The target is a WYL domain-containing protein from Spirosoma.

Target sequence: MNTTQPDSVWSIIDSAITTQRVIQIKQNKSWRTLEPYQFGFPKEGRKQLTIYGYYLDIVPDADTPSRWQLVELENVEEIELTNYWFQPRADYTGQTDLMQTIFCQLTAQKKRRKKRLNKPDIIPYSPN

Starting nanobody, numbered sequentially along the chain: DVQLQESGGGSVQAGGSLTLSCTASGLTSNYYDMGWYRQAPGKERELIATIIRRGIILYKDSVQGRFIITRDNTGDNTKSTVTLQMNRLKPEDTAVYYCNTFHARTGEDTWGQGTRVTVSS

Structure prediction before any mutation:
Amino acid sequence: MNTTQPDSVWSIIDSAITTQRVIQIKQNKSWRTLEPYQFGFPKEGRKQLTIYGYYLDIVPDADTPSRWQLVELENVEEIELTNYWFQPRADYTGQTDLMQTIFCQLTAQKKRRKKRLNKPDIIPYSPN
Amino acid sequence: DVQLQESGGGSVQAGGSLTLSCTASGLTSNYYDMGWYRQAPGKERELIATIIRRGIILYKDSVQGRFIITRDNTGDNTKSTVTLQMNRLKPEDTAVYYCNTFHARTGEDTWGQGTRVTVSS
């Protein structure tokens, strides 16, 4: 029985990028919190739906020196929009060198969005 | 009903440190985000630091690395204390700081009375 439908994952990611909301994703029994910037297929590797995003809850190390990551959307168990907005990171310039096909992306150069604290919607918690 | 007790604050010279504390009681679950917002005269209230579900900490970019938020809950999740350690304070940090609880599932929102922080140059 499917616990997460592909259309709902796509819709949540699209909404998060367009409204600049922080998301939480559960994969391989682990939760990660990130700012999503681009959604599509990567330029290199397998053709897998992928987020280019900024992790908020990892510590960079020798194997993962950056919080900027290509997050493959394989085995997504749960995904949630949070009530928190973000402004694009200063080092985000709209770079697309890692993505081949982009279905949705945050536009760094067109408009500066005012950082606001809004609590517009509560994403329903889906218990087991 | 959620009740908030705030403490800390005051005046300090630039480069100094202050610690704010907020204890929430009457919590009914572990779904409360807790944190700090601030408002300077003539400006909108803005998020400074909050601890959200799964223990994730969100900081306003300009305070990240200078401010440290921590949270300690009672075992039955009816009380929670958040502490904001503010280091290397700048005059731009001058504001009224508000403790907030936010129930992530119901949208229930509770605000503290506000604590003045003044940083002189």
């Amino acid at each position: 029985m499917n616990t997460t439908q592909p259309d709902s994952v796509w819709s949540i990611i699209d909404s998060a990028i367009t409204t600049q909301r922080v998301i939480q994703i559960k994969q391989n029994k682990s939760w990660r919190t990130l700012e999503p910037y681009q959604f599509g297929f990567p330029k290199e590797g397998r053709k897998q739906l992928t987020i280019y995003g900024y992790y908020l809850d990892i510590v960079p190390d020798a194997d993962t020196p950056s919080r900027w990551q290509l997050v493959e959307l394989e085995n997504v168990e749960e995904i949630e929009l949070t009530n928190y907005w973000f402004q694009p990171r200063a080092d985000y310039t709209g770079q697309t060198d890692l993505m081949q096909t982009i279905f949705c992306q945050l536009t760094a150069q067109k408009k500066r969005r005012k950082k606001r604290l809004n609590k517009p919607d509560i994403i329903p918690y889906s218990p087991n | 009903d959620v009740q908030l007790q705030e403490s800390g604050g005051g005046s300090v010279q630039a480069g100094g440190s202050l610690t704010l504390s907020c204890t929430a009681s009457g919590l009914t679950s572990n779904y409360y985000d807790m944190g700090w917002y601030r408002q300077a005269p003539g400006k909108e209230r803005e998020l400074i630091a909050t601890i959200i579900r799964r223990g994730i900490i969100l900081y306003k970019d300009s305070v990240q690395g200078r401010f440290i938020i921590t949270r300690d809950n009672t075992g039955d999740n009816t009380k929670s204390t958040v502490t904001l350690q503010m280091n290397r304070l700048k005059p731009e940090d001058t504001a009224v700081y508000y403790c907030n609880t936010f129930h992530a599932r119901t949208g229930e929102d509770t605000w503290g009375q506000g604590t003045r922080v003044t940083v002189s140059s």

Every structure and every change in binding described here is a prediction, not a measurement.

## Candidate 1: I52V and R54S

How do the CDR2 edits I52V and R54S change affinity for the target? They probably lower it.

In the starting design, binder I52 rests against target Y84, while binder R54 hydrogen-bonds to target Q24, lies against W31 and forms a salt bridge with E80. Both replacements are shorter, but the candidate cannot be placed reliably on the target, and neither edit can be singled out. The starting design remains the current lead.

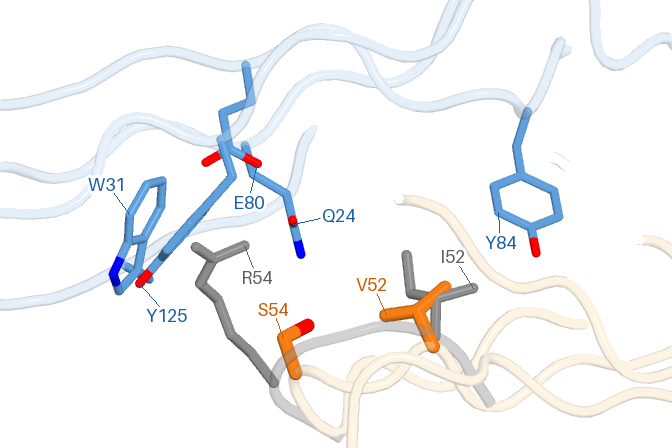
I52V and R54S overlaid on the starting pose, with old side chains gray, new ones orange, and target Q24, W31, E80 and Y84 blue. Dashes in these pictures mark polar contacts in a single prediction; a bond that most other predictions lack is treated as absent in the text.

## Candidate 2: L58G and F102I

Suppose L58G and F102I are present. Does the nanobody become a poorer binder? Yes, it is predicted to.

Binder L58 in CDR2 touches target Y84, and binder F102 in CDR3 touches target N83 and K119. Glycine removes a side chain and loosens the backbone, a plausible cost, though no dependable pose shows what happens. Both edits are dropped.

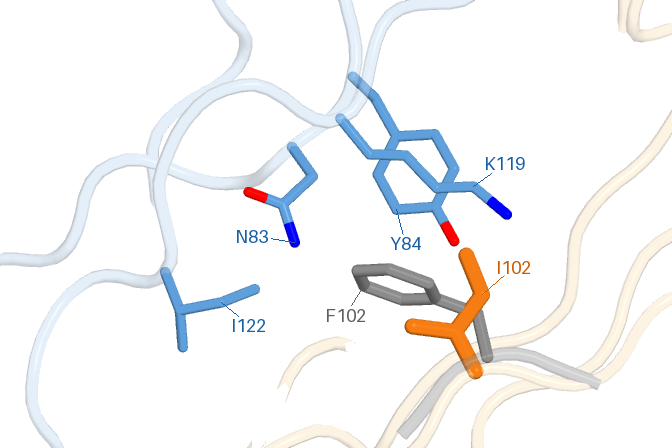
F102I overlaid on the starting pose, near target N83, Y84 and K119.

## Candidate 3: I56T and L58S

What's the binding outcome of I56T with L58S? A predicted reduction.

In the binder's CDR2, I56 contacts target T33 and D57, and L58 contacts target Y84. Both become smaller and more polar. The new placement is uncertain, so the loss could come from either edit, and neither is kept.

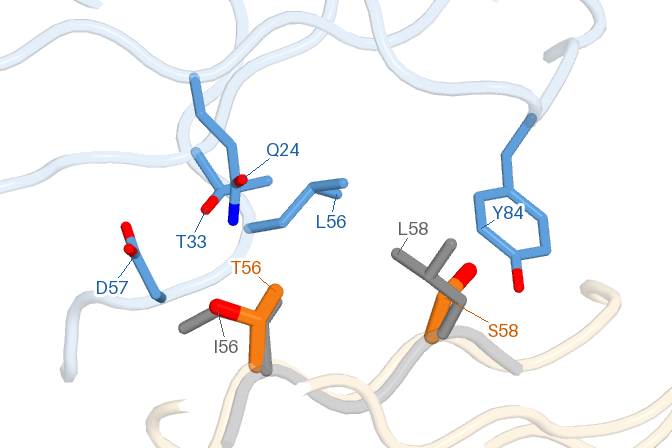
I56T and L58S overlaid on the starting pose, near target T33, D57 and Y84.

## Candidate 4: T50F

How does T50F change affinity? It probably lowers it.

Binder T50, in CDR2, sits against target Y84, as do binder D33, L47, I52 and L58. A phenyl ring may be too bulky for such close quarters, although no convincing pose confirms a clash. Threonine stays.

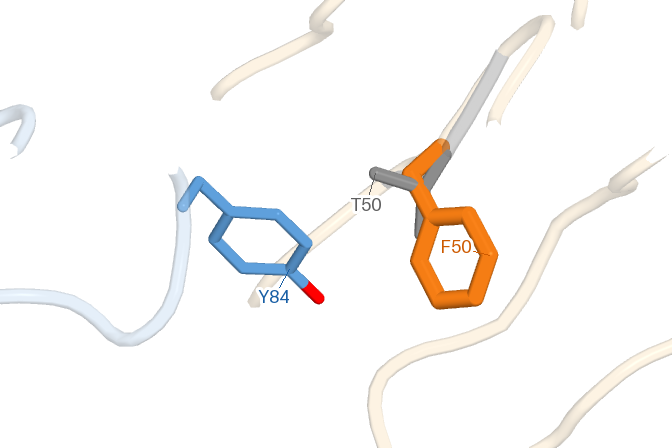
T50F overlaid on the starting pose beside target Y84.

## Candidate 5: I56V

Suppose the nanobody carries I56V. Is it a poorer binder? No, it is predicted to be a far better one.

Valine is one carbon smaller than isoleucine and touches the same target residues, T33 and D57. The contacts alone do not explain the gain, but the binder shifts, so the smaller side chain may let CDR2 settle more comfortably. This candidate becomes the current lead.

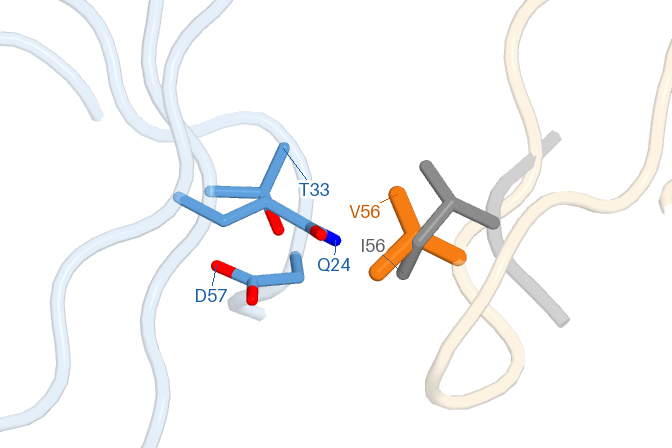
I56V beside target Q24, T33 and D57.

## Candidate 6: V56F and F102V

What do V56F and F102V do to binding? They bring a large predicted reduction.

Binder F56 reaches target W31 as well as T33 and D57, while V102 only grazes target N83 and Y84, where F102 rests firmly on N83. The binder moves: its A104 gains a backbone hydrogen bond to target N83, and its R54 loses the hydrogen bond to target Q24. The new ring may crowd R54, but the edits' effects cannot be separated. Neither is kept.

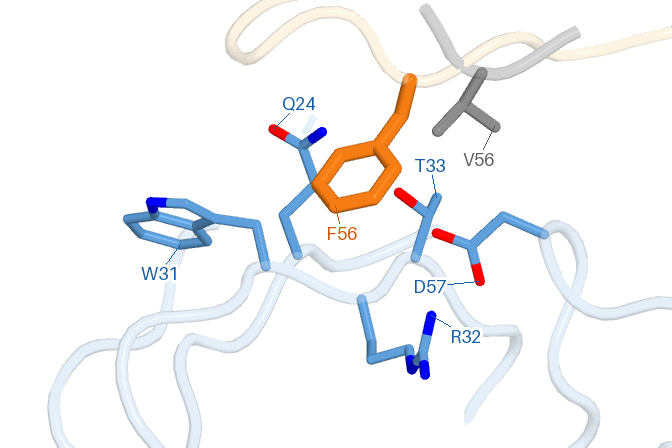
V56F among target Q24, W31, T33 and D57.

## Candidate 7: R54S

How does R54S alone change affinity? It probably lowers it sharply.

Binder R54 offers a long side chain to target W31, a hydrogen bond donor to Q24 and a positive charge to E80. Serine lacks both the reach and the charge, which likely explains why no clear binding pose emerges. Arginine stays.

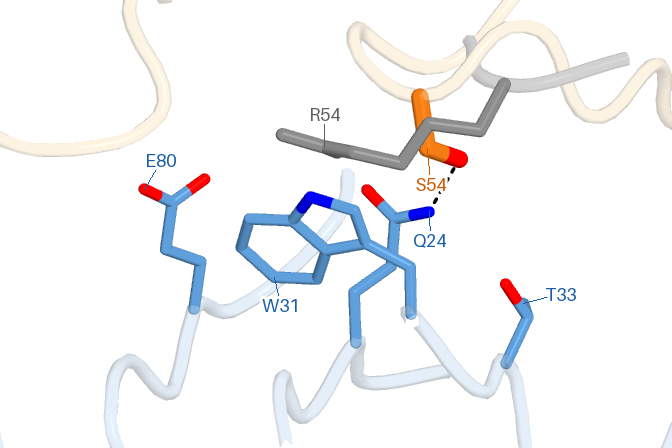
R54S near target Q24, W31 and E80.

## Candidate 8: R54Y

With R54Y in place, is the nanobody a poorer binder? Yes, it is expected to be far poorer.

Tyrosine could in principle lie against target W31 and hydrogen-bond to Q24, as arginine does, but it cannot form the salt bridge with E80. Its actual contacts are unresolved, though the result suggests that bulk is not enough. The edit is dropped.

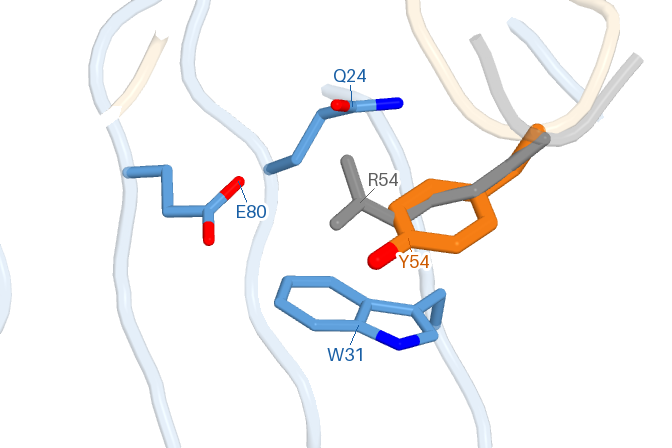
R54Y near target Q24, W31 and E80.

## Candidate 9: I52T

What's the binding outcome of I52T? A large computed reduction.

Binder I52 lays a hydrocarbon surface against target Y84. Threonine is similarly branched but smaller and polar, so it may cover the aromatic ring less well. The candidate has no trustworthy pose, and the current lead stands.

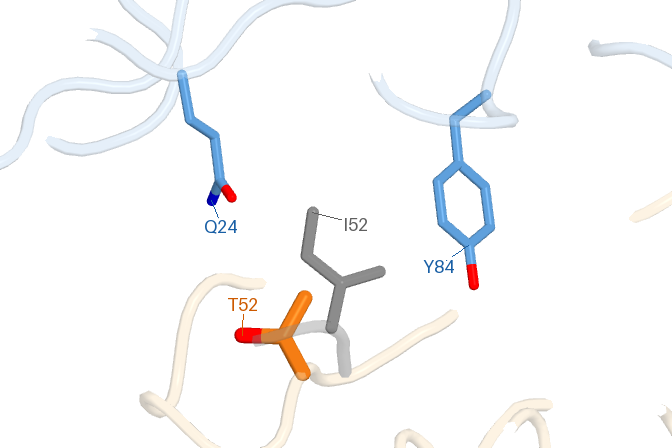
I52T overlaid on the earlier pose, near target Q24 and Y84.

## Candidate 10: V56T and D109K

How do V56T and D109K change affinity? They probably raise it.

Binder V56 touches target T33 and D57. Threonine has nearly the same shape but carries a hydroxyl, and in a shifted pose it both touches and hydrogen-bonds to T33. In CDR3, binder D109 only brushes target I122, and K109 finds no lasting partner. The new hydrogen bond is a plausible reason for the gain, but neither edit is tested alone. Both enter the current lead.

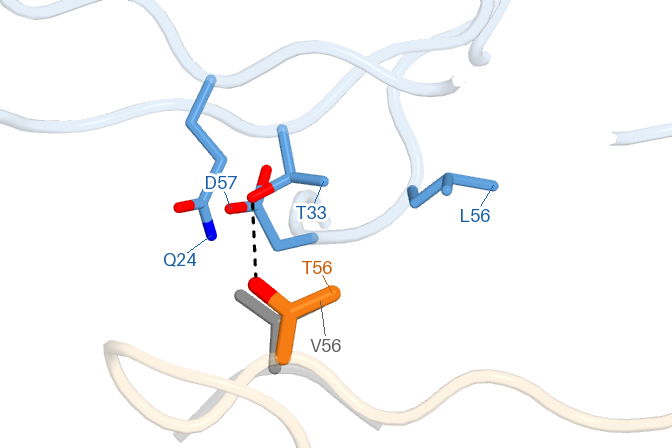
V56T beside target T33, L56 and D57.

## Candidate 11: F102S

Suppose F102S is present. Does binding suffer? No, it is predicted to be about as good as before.

Binder F102 leans on target N83, whereas serine only skims target Y84. The pose adjusts, and binder T56 picks up contact with target D57. Either the ring contributes little or the adjustment makes up for it. The current lead keeps F102.

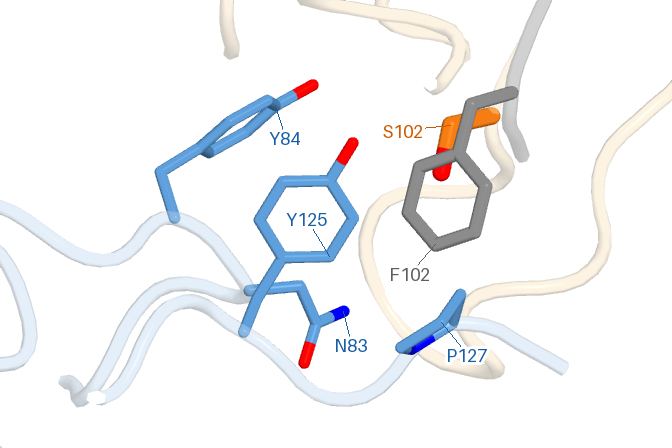
F102S near target N83, Y84, Y125 and P127.

## Candidate 12: R53L and R54N

What happens to binding with R53L and R54N? It is predicted to fall steeply.

Both of these CDR2 arginines form salt bridges with target E80 and hydrogen-bond to target Q24, in R53's case through a backbone bond. Leucine and asparagine are neutral, so losing the charge pairing is a likely cause, though the candidate's position on the target is unclear. Both arginines stay.

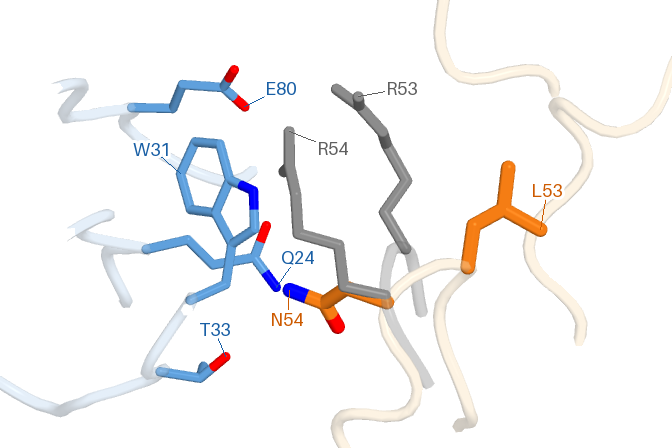
R53L and R54N overlaid on the earlier pose, near target Q24, W31 and E80.

## Candidate 13: R53Y and L58A

How do R53Y and L58A change affinity? They probably lower it greatly.

R53Y removes a charge that pairs with target E80, and L58A trims a side chain that meets target Y84. Separate parts of the interface may therefore suffer at once. No reliable pose emerges, either edit could be responsible, and both are discarded.

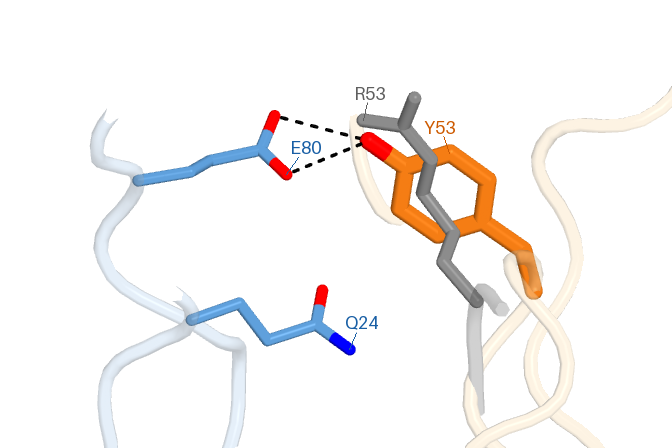
R53Y near target Q24 and E80.

## Candidate 14: T56I and F102A

Suppose T56I and F102A come together. Is the binder poorer? Yes, far poorer in the prediction.

As the binder repositions, its I56 touches target T33 and D57 without threonine's hydrogen bond, and its A102 loses hold of target N83. Since F102S changes little and isoleucine fares much worse than valine at binder position 56, T56I is the likelier cause, though it is not isolated here. The current lead stands.

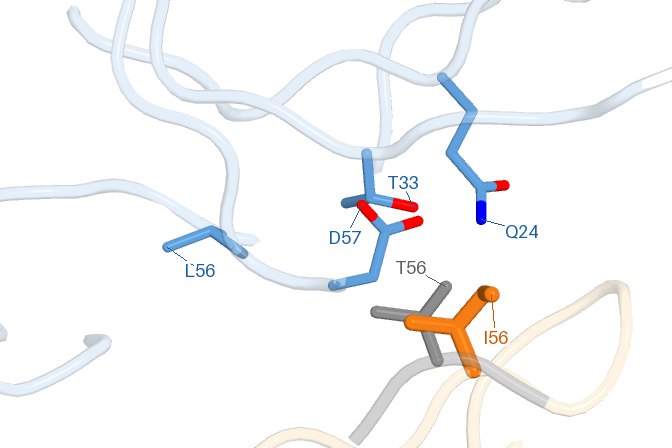
T56I beside target T33, L56 and D57.

## Candidate 15: R54F

What's the binding outcome of R54F? A large modelled reduction.

Phenylalanine still lies against target W31 and touches Q24, but arginine's hydrogen bond to Q24 and salt bridge with E80 are gone. Binder R53 gains a hydrogen bond to target Q24, evidently too little to compensate. Together with serine and tyrosine, this suggests that position 54 needs arginine's charge and hydrogen bonding. R54 stays.

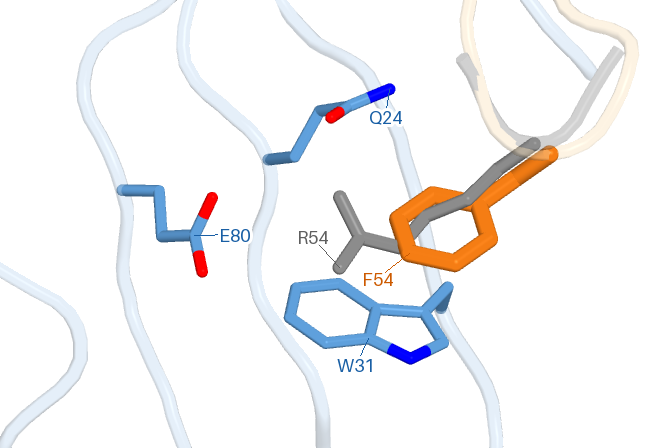
R54F beside target Q24, W31 and E80.

## Candidate 16: L58I and A104F

How do L58I and A104F change affinity? They probably raise it.

Binder I58 keeps leucine's contact with target Y84. In CDR3, binder A104 grazes target N83, while F104 makes no consistent contact. The new interactions appear elsewhere as the pose shifts: binder T56 meets target L56, binder Y59 forms a backbone hydrogen bond to target R89, and binder framework residue D61 presses against that same arginine. This reseating may explain the gain, though neither edit can claim it alone. Both join the current lead.

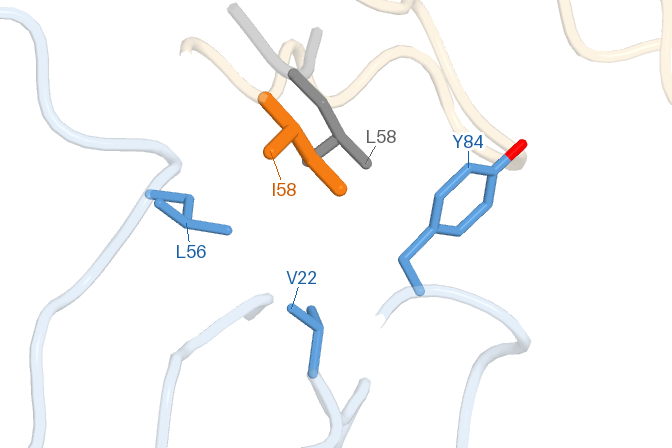
L58I among target V22, L56 and Y84.

## Candidate 17: D33S

If D33S is added, does the nanobody bind more poorly? Yes, it is predicted to bind much more poorly.

Binder D33, in CDR1, both touches and hydrogen-bonds to target Y84, which serine scarcely reaches. The binder shifts and loses its newly gained contacts with target L56 and R89. Aspartate therefore seems to help set the orientation of the whole interface, and it is retained.

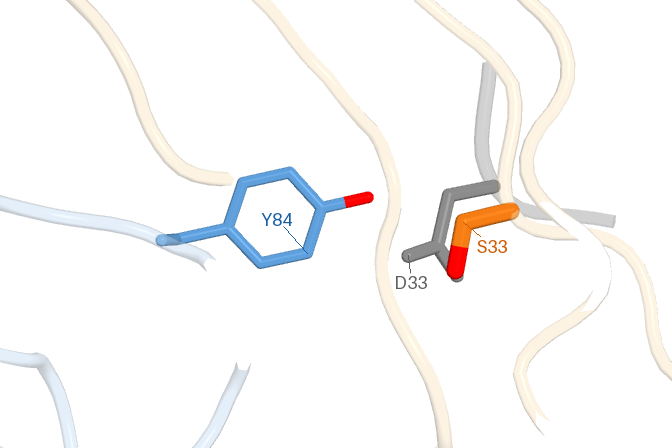
D33S beside target Y84.

## Candidate 18: I57V

What does I57V do to binding? No meaningful shift is predicted.

Binder I57, in CDR2, only brushes target L56, and valine does the same despite some movement of the pose. Such a marginal contact probably has little to lose from trimming. The current lead keeps I57.

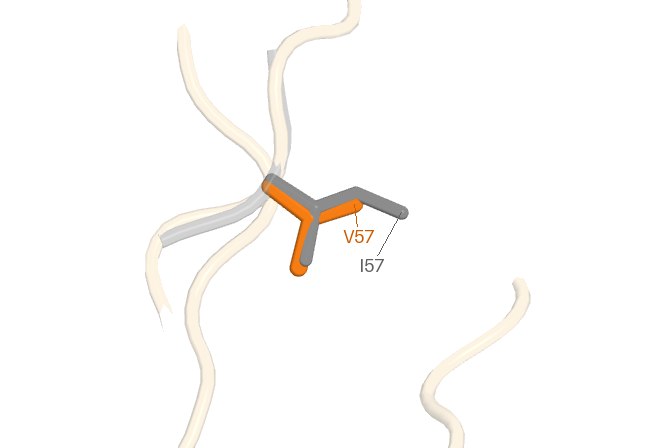
I57V with the old binder overlaid on the new pose and no target residue close enough to draw.

## What this target favors

The best design overall is candidate 16, which differs from the start by I56T, L58I, A104F and D109K. It is predicted to bind far better than the starting nanobody, with a confidently modelled interface.

Final sequence: DVQLQESGGGSVQAGGSLTLSCTASGLTSNYYDMGWYRQAPGKERELIATIIRRGTIIYKDSVQGRFIITRDNTGDNTKSTVTLQMNRLKPEDTAVYYCNTFHFRTGEKTWGQGTRVTVSS

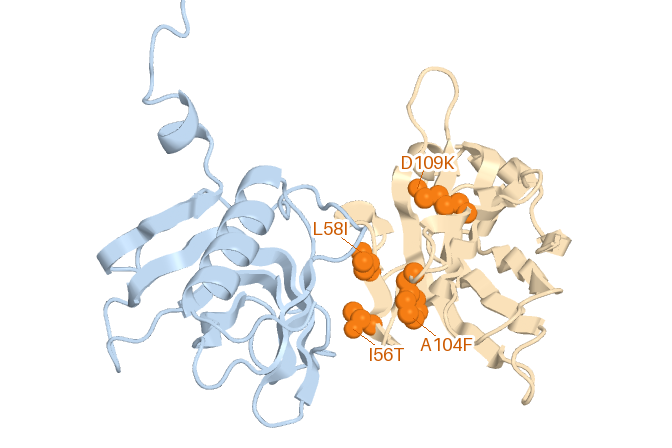
The final complex, with the target pale blue, the binder pale orange and the side chains that differ from the start as orange spheres.

The predictions favor a binder that surrounds target Y84, using a hydrogen-bonding aspartate at position 33 and the medium-sized side chains of L47, T50, I52 and I58. They also favor arginines at binder positions 53 and 54 to pair with target E80 and bond to Q24, with R54 lying against target W31.

At binder position 56, a small branched side chain fares best, and the final threonine hydrogen-bonds to target T33 and D57. Binder Y59 and D61 extend the interface to target R89 and, for D61, the backbone of A90, although no edit tests them. Binder positions 57 and 102 appear more tolerant, and the separate value of F104 and K109 is unknown.

The predictions argue against neutral replacements for binder R54, even aromatic ones, and against shortening D33, making I52 polar or putting a ring at position 50. On the less certain evidence of paired edits, they also disfavor a ring at 56, a very small residue at 58 and loss of the charge at 53.